The surface that this binder covers lies on a CoA-binding protein from Alphaproteobacteria. It is formed by helices and neighbouring loops, where nonpolar side chains sit among positively charged lysines and arginines.

Target sequence: MTTFSARTALPDDPKELIGNLFRRVHTIAVIGASTNPMRASNYVMEYLQQRGYRTIPVNPMLQGTTLHGETVFGRLADVSAPVDMVDIFRNSEAAGEAIDEAIAERDRLRLWAVWTQLGVINEPAKRRAEAAGLAVVMDRCPKIEYPRLFGSRSRAEIAGD

The starting design is a minibinder of 94 residues: DKKLRKKIKKRLKKDLEEVMKEVAKDHPKLSKKELKKIKKILKKYAKIFLKFVMKNGLGFLIPSPDDDDINEGEVNLKIQFQSGMFYIVGALLQ

Co-folded model of the target and the binder:
Amino acid sequence: MTTFSARTALPDDPKELIGNLFRRVHTIAVIGASTNPMRASNYVMEYLQQRGYRTIPVNPMLQGTTLHGETVFGRLADVSAPVDMVDIFRNSEAAGEAIDEAIAERDRLRLWAVWTQLGVINEPAKRRAEAAGLAVVMDRCPKIEYPRLFGSRSRAEIAGD
Amino acid sequence: DKKLRKKIKKRLKKDLEEVMKEVAKDHPKLSKKELKKIKKILKKYAKIFLKFVMKNGLGFLIPSPDDDDINEGEVNLKIQFQSGMFYIVGALLQ
Repeated sequence: MTTFSARTALPDDPKELIGNLFRRVHTIAVIGASTNPMRASNYVMEYLQQRGYRTIPVNPMLQGTTLHGETVFGRLADVSAPVDMVDIFRNSEAAGEAIDEAIAERDRLRLWAVWTQLGVINEPAKRRAEAAGLAVVMDRCPKIEYPRLFGSRSRAEIAGD
Repeated sequence: DKKLRKKIKKRLKKDLEEVMKEVAKDHPKLSKKELKKIKKILKKYAKIFLKFVMKNGLGFLIPSPDDDDINEGEVNLKIQFQSGMFYIVGALLQ
């Protein structure tokens, strides 16, 4: 049985949980990716790439196109392992569906974390993900939290901590 | 527009106060004098940021009634401004 990292991220302090996520995550599936540079899903994906994360855009309407140099997949089920975290830019109801998809793909992807963007709140789905052993960060933005914790440091730099 | 500039300025003041609260929480060893110095620098950044936003246009900083219940303009402003402020704080504290 695979030990889930959510159990090893025992502190409930959001700062410590988020810090551990950024240090350990490498590959992030961006759910609800967009070509519009004014949408958070676009510029946050780019920001994460610039920090050194592998980002995999997922959007059925953009399948097969290229976004920030990455091939866009239509579904999370189509993405190859590993994917450490999903970063969800869907409305709160659709985020519930995206979280359930992440739970269903968890073992195949070796997925251990779920993140939802500012304004994306689904407490029942959060509880299902946590019951499935996933770490959950909800209603936050990686482009705010990362510099708050690490300033300008790259993923490679913070991983050596 | 003068109305829009006032609205954005009020939002930036709120975001600055939020960031300063988080900085104080994250760095309990900082003195009141050090926090005041950081706040002064962030206020200078806020003025530059406001000028940039007003000069270059803002996309949809005004609420859109047809979106997924998320005010993308307000969210975008918060993300861009707060990420910049935390970047500055990180550089000052390294």

All structures and binding outcomes here come from computation, not experiment. Each round makes one or more replacements in the parent sequence, the best design so far. Replaced residues always belong to the binder, and the partners they contact belong to the target.

## Round 1: S83R

The S83R variant's predicted engagement with the target fades sharply. Ser83, in the binder's third helix, rests against target Lys143, whereas the arginine variant cannot be placed reliably. A long, positive side chain probably suffers both crowding and repulsion beside that lysine. Serine stays.

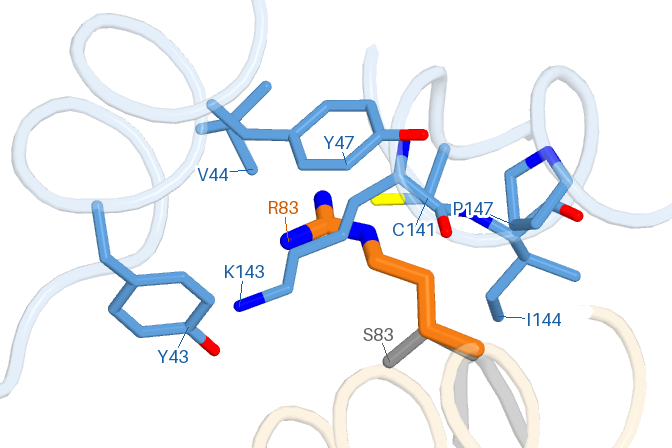
S83R overlaid on the parent's pose near target Lys143 and Ile144, with the old side chain gray, the new one orange and target residues blue. These views use one predicted model apiece and draw its polar contacts as dashes; the discussion ignores those that don't recur across predictions.

## Round 2: F86L

With F86L, the binder's modelled hold on the target loosens. Phe86, also in the third helix, lies across Ile144, Pro147 and Arg148. Leucine misses Pro147, and binder Asp26 loses its packing and backbone hydrogen bond with Lys15. The broad ring seems to cover this patch better than a smaller, branched group, and it is retained.

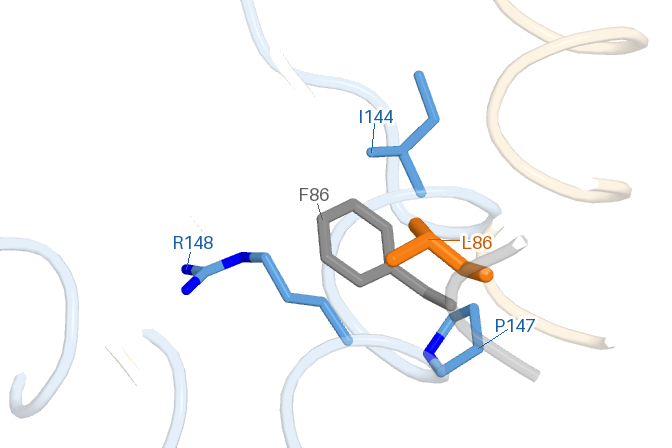
F86L beside target Ile144, Pro147 and Arg148.

## Round 3: N76D

If N76D is made, binding is predicted to be poorer. Asn76, in the third helix, hydrogen-bonds to the Met38 backbone and to Tyr43, against which it also packs. Aspartate keeps the bond to Tyr43 and gains a salt bridge with Arg39, but gives up the rest, while binder Asp26 again loses contacts with Lys15. The new ion pair apparently cannot repay these losses, so the parent sequence stands.

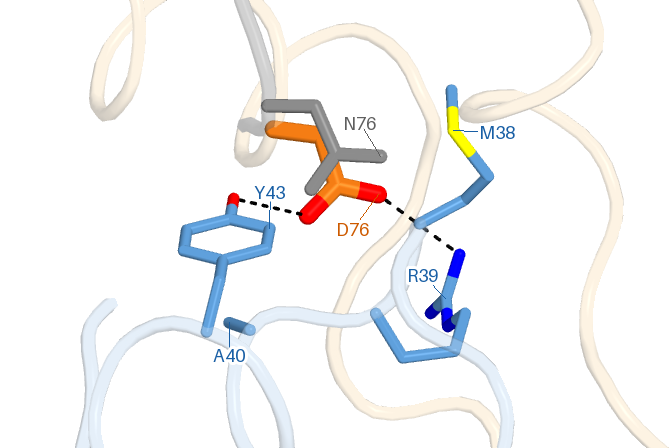
N76D among target Met38, Arg39 and Tyr43.

## Round 4: E22Q

The E22Q mutant looks like an improvement in the model. Glu22, in the first helix, leans on Arg148 and forms a salt bridge with it, while neutral glutamine keeps only the packing. Elsewhere, binder Lys78 gains contact with Leu118, and binder Asp26 stops packing against Lys15. These contacts do not clearly explain why losing a salt bridge helps. E22Q enters the parent sequence.

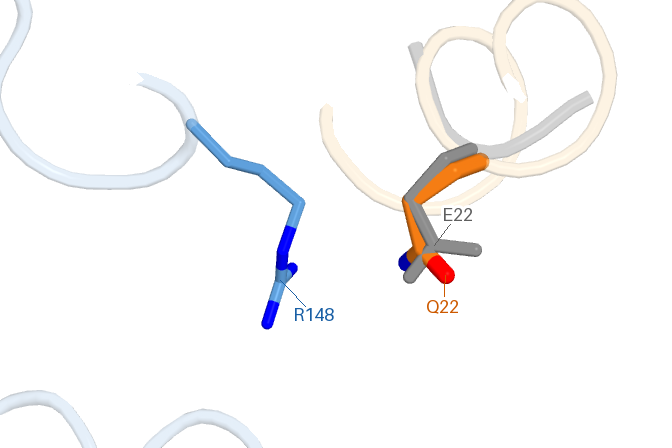
E22Q next to target Arg148.

## Round 5: Q22H, L61F, S83L and F86V

For this binder, combining Q22H, L61F, S83L and F86V greatly hinders predicted binding. His22 and Leu83 keep their respective partners, Arg148 and Lys143, while loop position 61 loses a glancing contact with Met38. Val86 reaches only Pro147, and binder Asp26 loses its backbone hydrogen bond to Lys15. Poorer coverage of Ile144 and Arg148 is a plausible cause, although no single replacement can be blamed. The set is discarded.

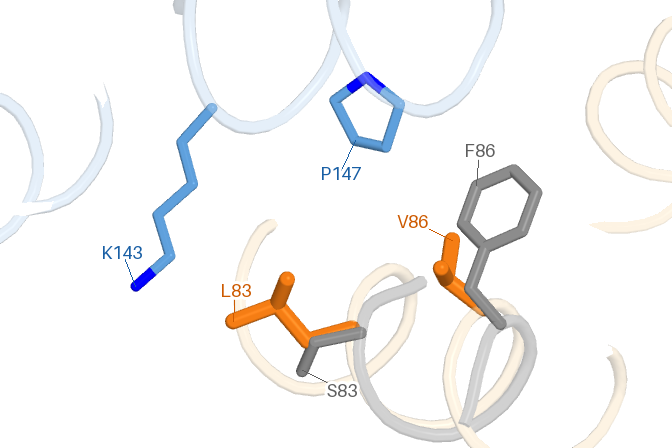
F86V and S83L near target Lys143 and Pro147, with the parent overlaid on the new pose.

## Round 6: L61F, D68G, S83N and F86L

The computed engagement of the variant carrying L61F, D68G, S83N and F86L falls steeply. No dependable bound arrangement emerges. In the parent, loop residues Leu61 and Asp68 have little or no contact with the target, whereas Ser83 and Phe86 sit directly against it. F86L, already unfavourable alone, may account for part of the loss. None is kept.

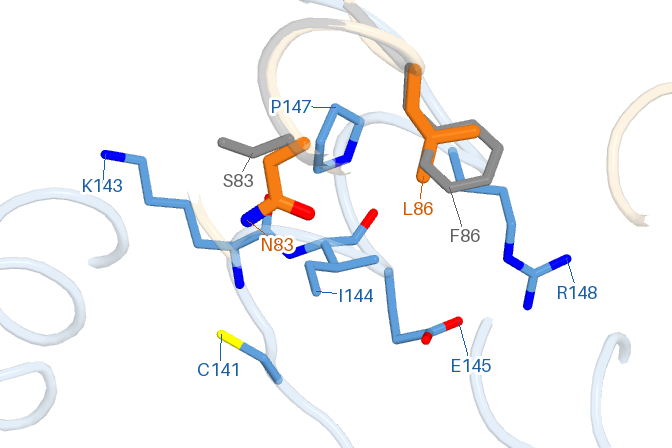
F86L and S83N overlaid on the parent's pose near target Lys143, Ile144, Pro147 and Arg148.

## Round 7: D26G

With D26G, the binder's hold is expected to weaken. Asp26, in the first helix, forms salt bridges with Lys15 and Arg148 and a backbone hydrogen bond to Lys15. Glycine merely grazes that lysine and may also make the helix less stable. A new hydrogen bond from binder Ser64 to Arg39 appears too little to compensate, and aspartate remains.

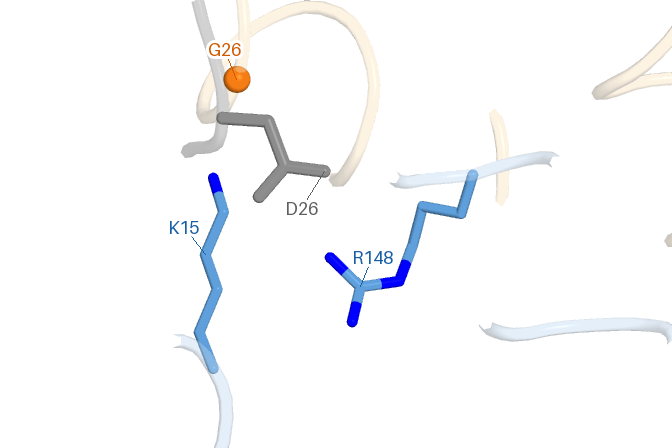
D26G with target Lys15 and Arg148.

## Round 8: F86K

If F86K is made, predicted binding is much poorer. The ring that spans Ile144, Pro147 and Arg148 is gone, and the variant finds no convincing position on the target. Lysine probably fits badly because it brings a positive charge to a largely nonpolar patch bordered by arginine. The parent sequence is unchanged.

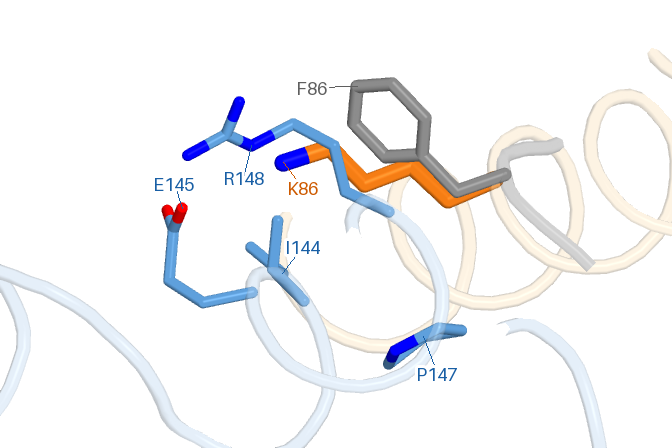
F86K overlaid on the parent's pose beside target Ile144, Pro147 and Arg148.

## Round 9: D26Y, D68E, E72R and F86T

The mutant with D26Y, D68E, E72R and F86T looks like a large step backward in the model. Tyr26 lies against Lys15, Arg148 and Leu149 but cannot form aspartate's salt bridges, and Thr86 no longer reaches Ile144. Glu68 gains a salt bridge with Arg39, while position 72, in the third helix, loses its faint contact with that arginine. The losses at 26 and 86 may outweigh the gains, though their effects cannot be separated. The set is dropped.

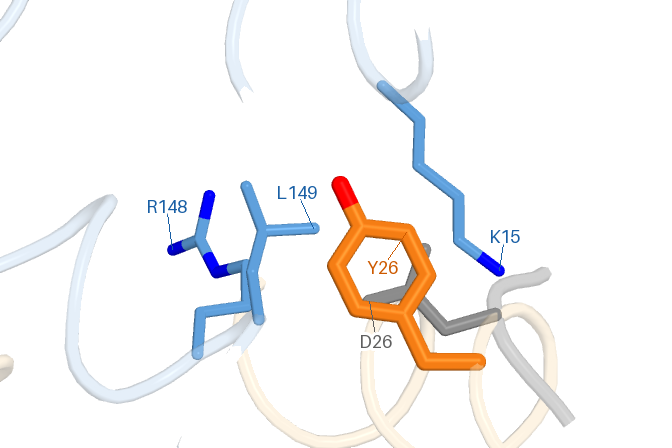
D26Y near target Lys15, Arg148 and Leu149.

## Round 10: D69N

For this binder, D69N is predicted to be neutral. Neither aspartate nor asparagine makes a lasting target contact from this loop position, which may be why removing the charge matters little. Asp69 stays.

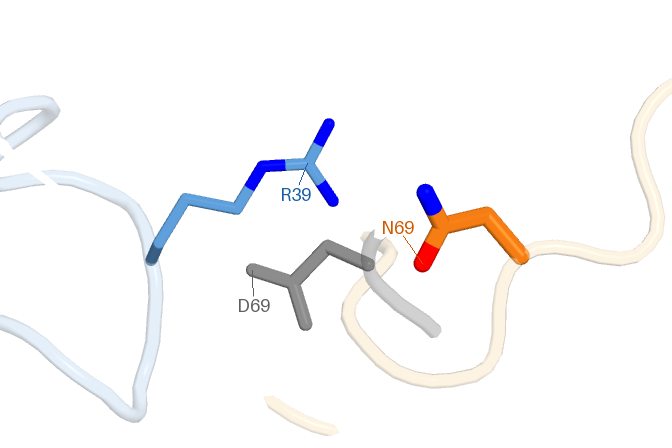
D69N near target Arg39, with the parent overlaid on the new pose.

## Round 11: G90D

The G90D variant's engagement with the target is predicted to intensify. Gly90, near the end of the third helix, has no stable partner, but aspartate settles against Gly151. Binder Ser83 also gains a hydrogen bond to the Lys143 backbone, and binder Tyr87 now hydrogen-bonds to Tyr47 and meets Pro147. Asp90 forms no salt bridge, so the benefit may come from a better seated helix more than from charge pairing. G90D is carried forward.

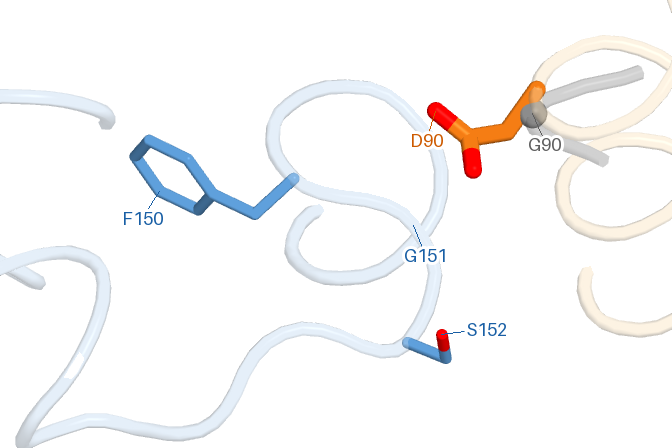
G90D beside target Phe150, Gly151 and Ser152.

## Round 12: F60G

With F60G, the modelled hold is essentially unchanged. This loop position has no persistent target contact with or without its ring. Binder Leu61 gains packing against Met38, and binder Asp68 a hydrogen bond to the backbone of target Asn91, without a clear net benefit. The parent sequence keeps Phe60.

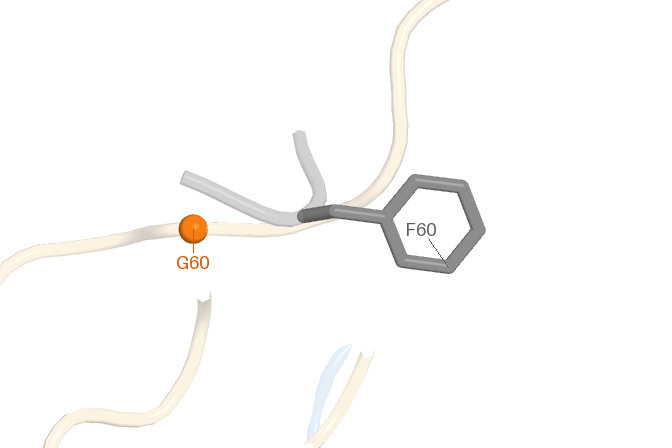
F60G, with no target residue close enough to be drawn.

## Round 13: V75I

If V75I is made, binding is expected to be comparable. Valine and isoleucine both meet Leu118 from the third helix, so the extra carbon seems to add little, even though binder Phe60 now contacts Met38. The replacement is not adopted.

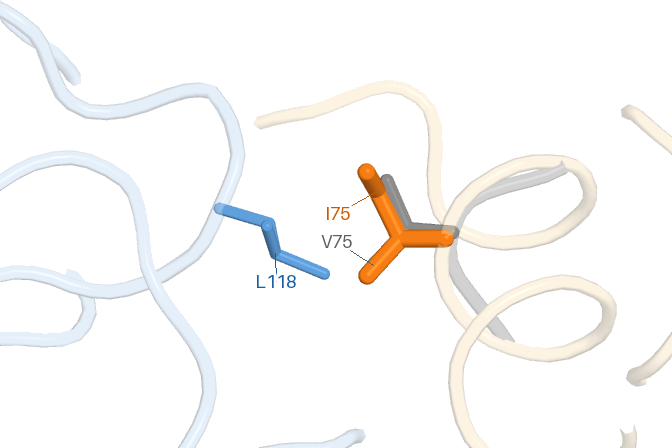
V75I next to target Leu118.

## Round 14: D69N

Made in the parent that now carries Asp90, D69N looks like a wash in the model. Here Asp69 does reach the target, resting on Arg39 and hydrogen-bonding to Ser41, while asparagine lies against Asn91 instead. The loop appears able to exchange partners at little cost, and aspartate is kept.

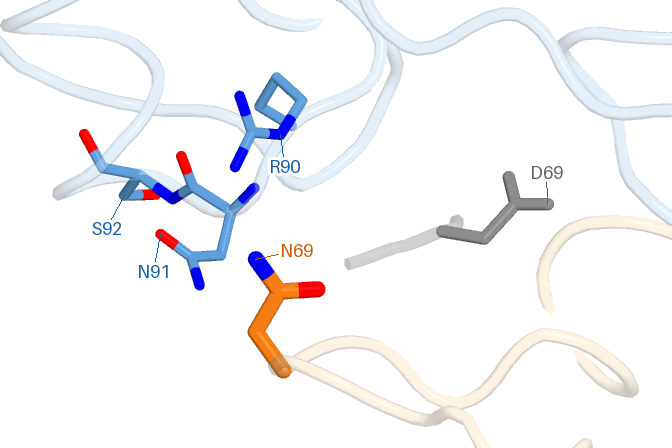
D69N near target Arg90, Asn91 and Ser92, with the parent overlaid on the new pose.

## Round 15: D26I, D67E, N76H and I79T

For this binder, D26I, D67E, N76H and I79T together severely hinder predicted binding. The variant cannot be positioned with confidence. In the parent, Ile79 of the third helix nestles among Tyr43, Leu118, Cys141 and Lys143, Asp26 supplies salt bridges, Asn76 supplies hydrogen bonds, and loop residue Asp67 only brushes Asn91. A smaller, polar residue at 79 and the missing charge at 26 are plausible causes, but neither is isolated. All are discarded.

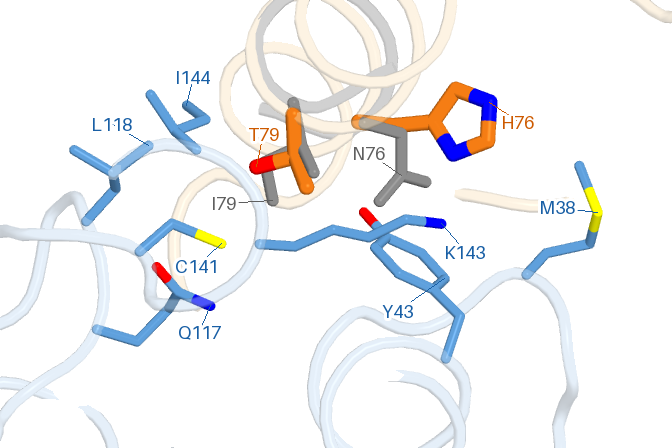
I79T and N76H among target Met38, Tyr43, Leu118, Cys141 and Lys143.

## Round 16: N76F, Q80W, F86Y and Y87I

The variant carrying N76F, Q80W, F86Y and Y87I is predicted to engage the target more strongly. All four positions lie in the third helix. Phe76 trades asparagine's hydrogen bonds for packing against both Met38 and Tyr43, and Trp80 presses on Tyr43 and Lys143, which glutamine scarcely reaches in the parent. Tyr86 preserves the ring's contacts with Ile144, Pro147 and Arg148. Ile87 keeps Pro147 and Gly151 but gives up Ser152 and the hydrogen bond to Tyr47.

Elsewhere in the binder, Ile79 gains Ile144, while Ile70 and Val75 lose their packing against Val120 and Leu118, respectively. Fuller nonpolar coverage around Tyr43 is a reasonable explanation, but the credit belongs to the set, which enters the parent sequence whole.

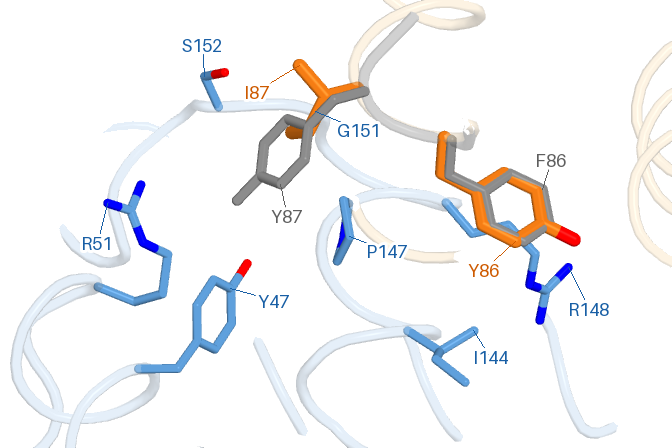
Y87I and F86Y near target Tyr47, Ile144, Pro147, Arg148 and Gly151.

## Round 17: Q22K, V75I, F76M and I87V

With Q22K, V75I, F76M and I87V, the computed hold stays about the same. Met76 covers Met38 and Tyr43 as phenylalanine does, suggesting that a ring is not essential there. Position 75 remains in only light contact, and Val87 skims the surface where isoleucine packs. Lys22 comes near the like charges of target Arg140 and Arg148, as binder Asp26 does with target Asp13. The contacts do not explain why these apparent drawbacks cost so little. The set is not adopted.

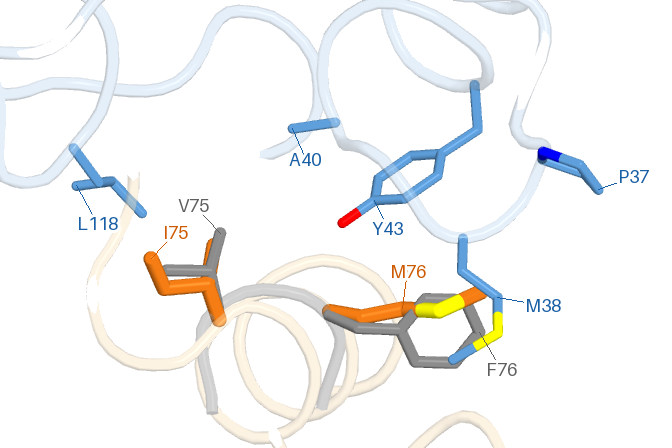
F76M and V75I among target Met38, Ala40, Tyr43 and Leu118.

## Round 18: E72F

If E72F is made, predicted binding is similar. Glu72 rests against Arg39, and phenylalanine keeps that contact while adding Met38. The added packing may be offset by the loss of a negative charge near arginine. Glutamate stays.

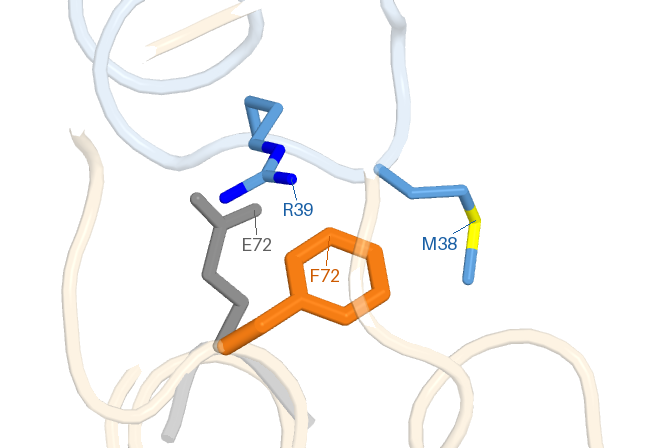
E72F beside target Met38 and Arg39.

## The resulting interface

The best design is the one from round 16, which carries E22Q, N76F, Q80W, F86Y, Y87I and G90D. Its interface is modelled with confidence, and it is predicted to bind far better than the starting design.

Final sequence: DKKLRKKIKKRLKKDLEEVMKQVAKDHPKLSKKELKKIKKILKKYAKIFLKFVMKNGLGFLIPSPDDDDINEGEVFLKIWFQSGMYIIVDALLQ

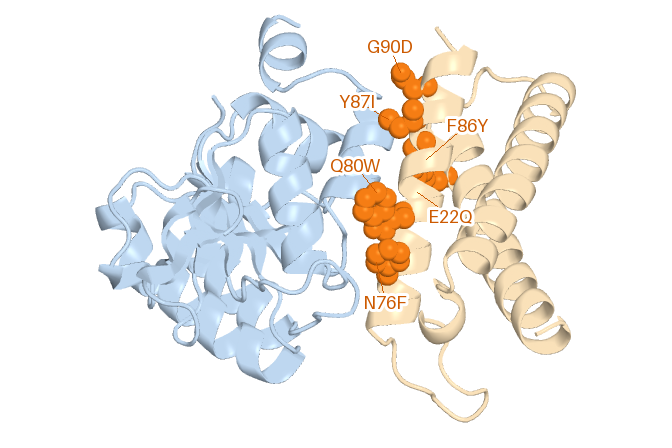
The whole final complex, with the target pale blue, the binder pale orange and side chains that differ from the start as orange spheres.

The predictions favor a binder whose third helix presents a broad, mostly nonpolar face. Ile79 sits at its centre, while bulky side chains at 76 and 80, which improve the design as part of a set, cover target Met38, Tyr43 and Lys143. Position 86 is best served by an aromatic ring spanning Ile144, Pro147 and Arg148, and position 83 by a small serine next to Lys143. At the helix's end, Ile87 and Asp90 extend the contact to Gly151. In the first helix, the preference is for aspartate at 26, paired with Lys15 and Arg148, and for glutamine over glutamate at 22.

The same predictions argue against positive charge at 83 or 86, smaller side chains at 86, and removal of the acid at 26. Single replacements at loop positions 60 and 69 offer little. Nor is a salt bridge enough to justify a residue on this basic surface: acids at 22 and 76 both form one, yet each is predicted to bind less well than the corresponding neutral amide.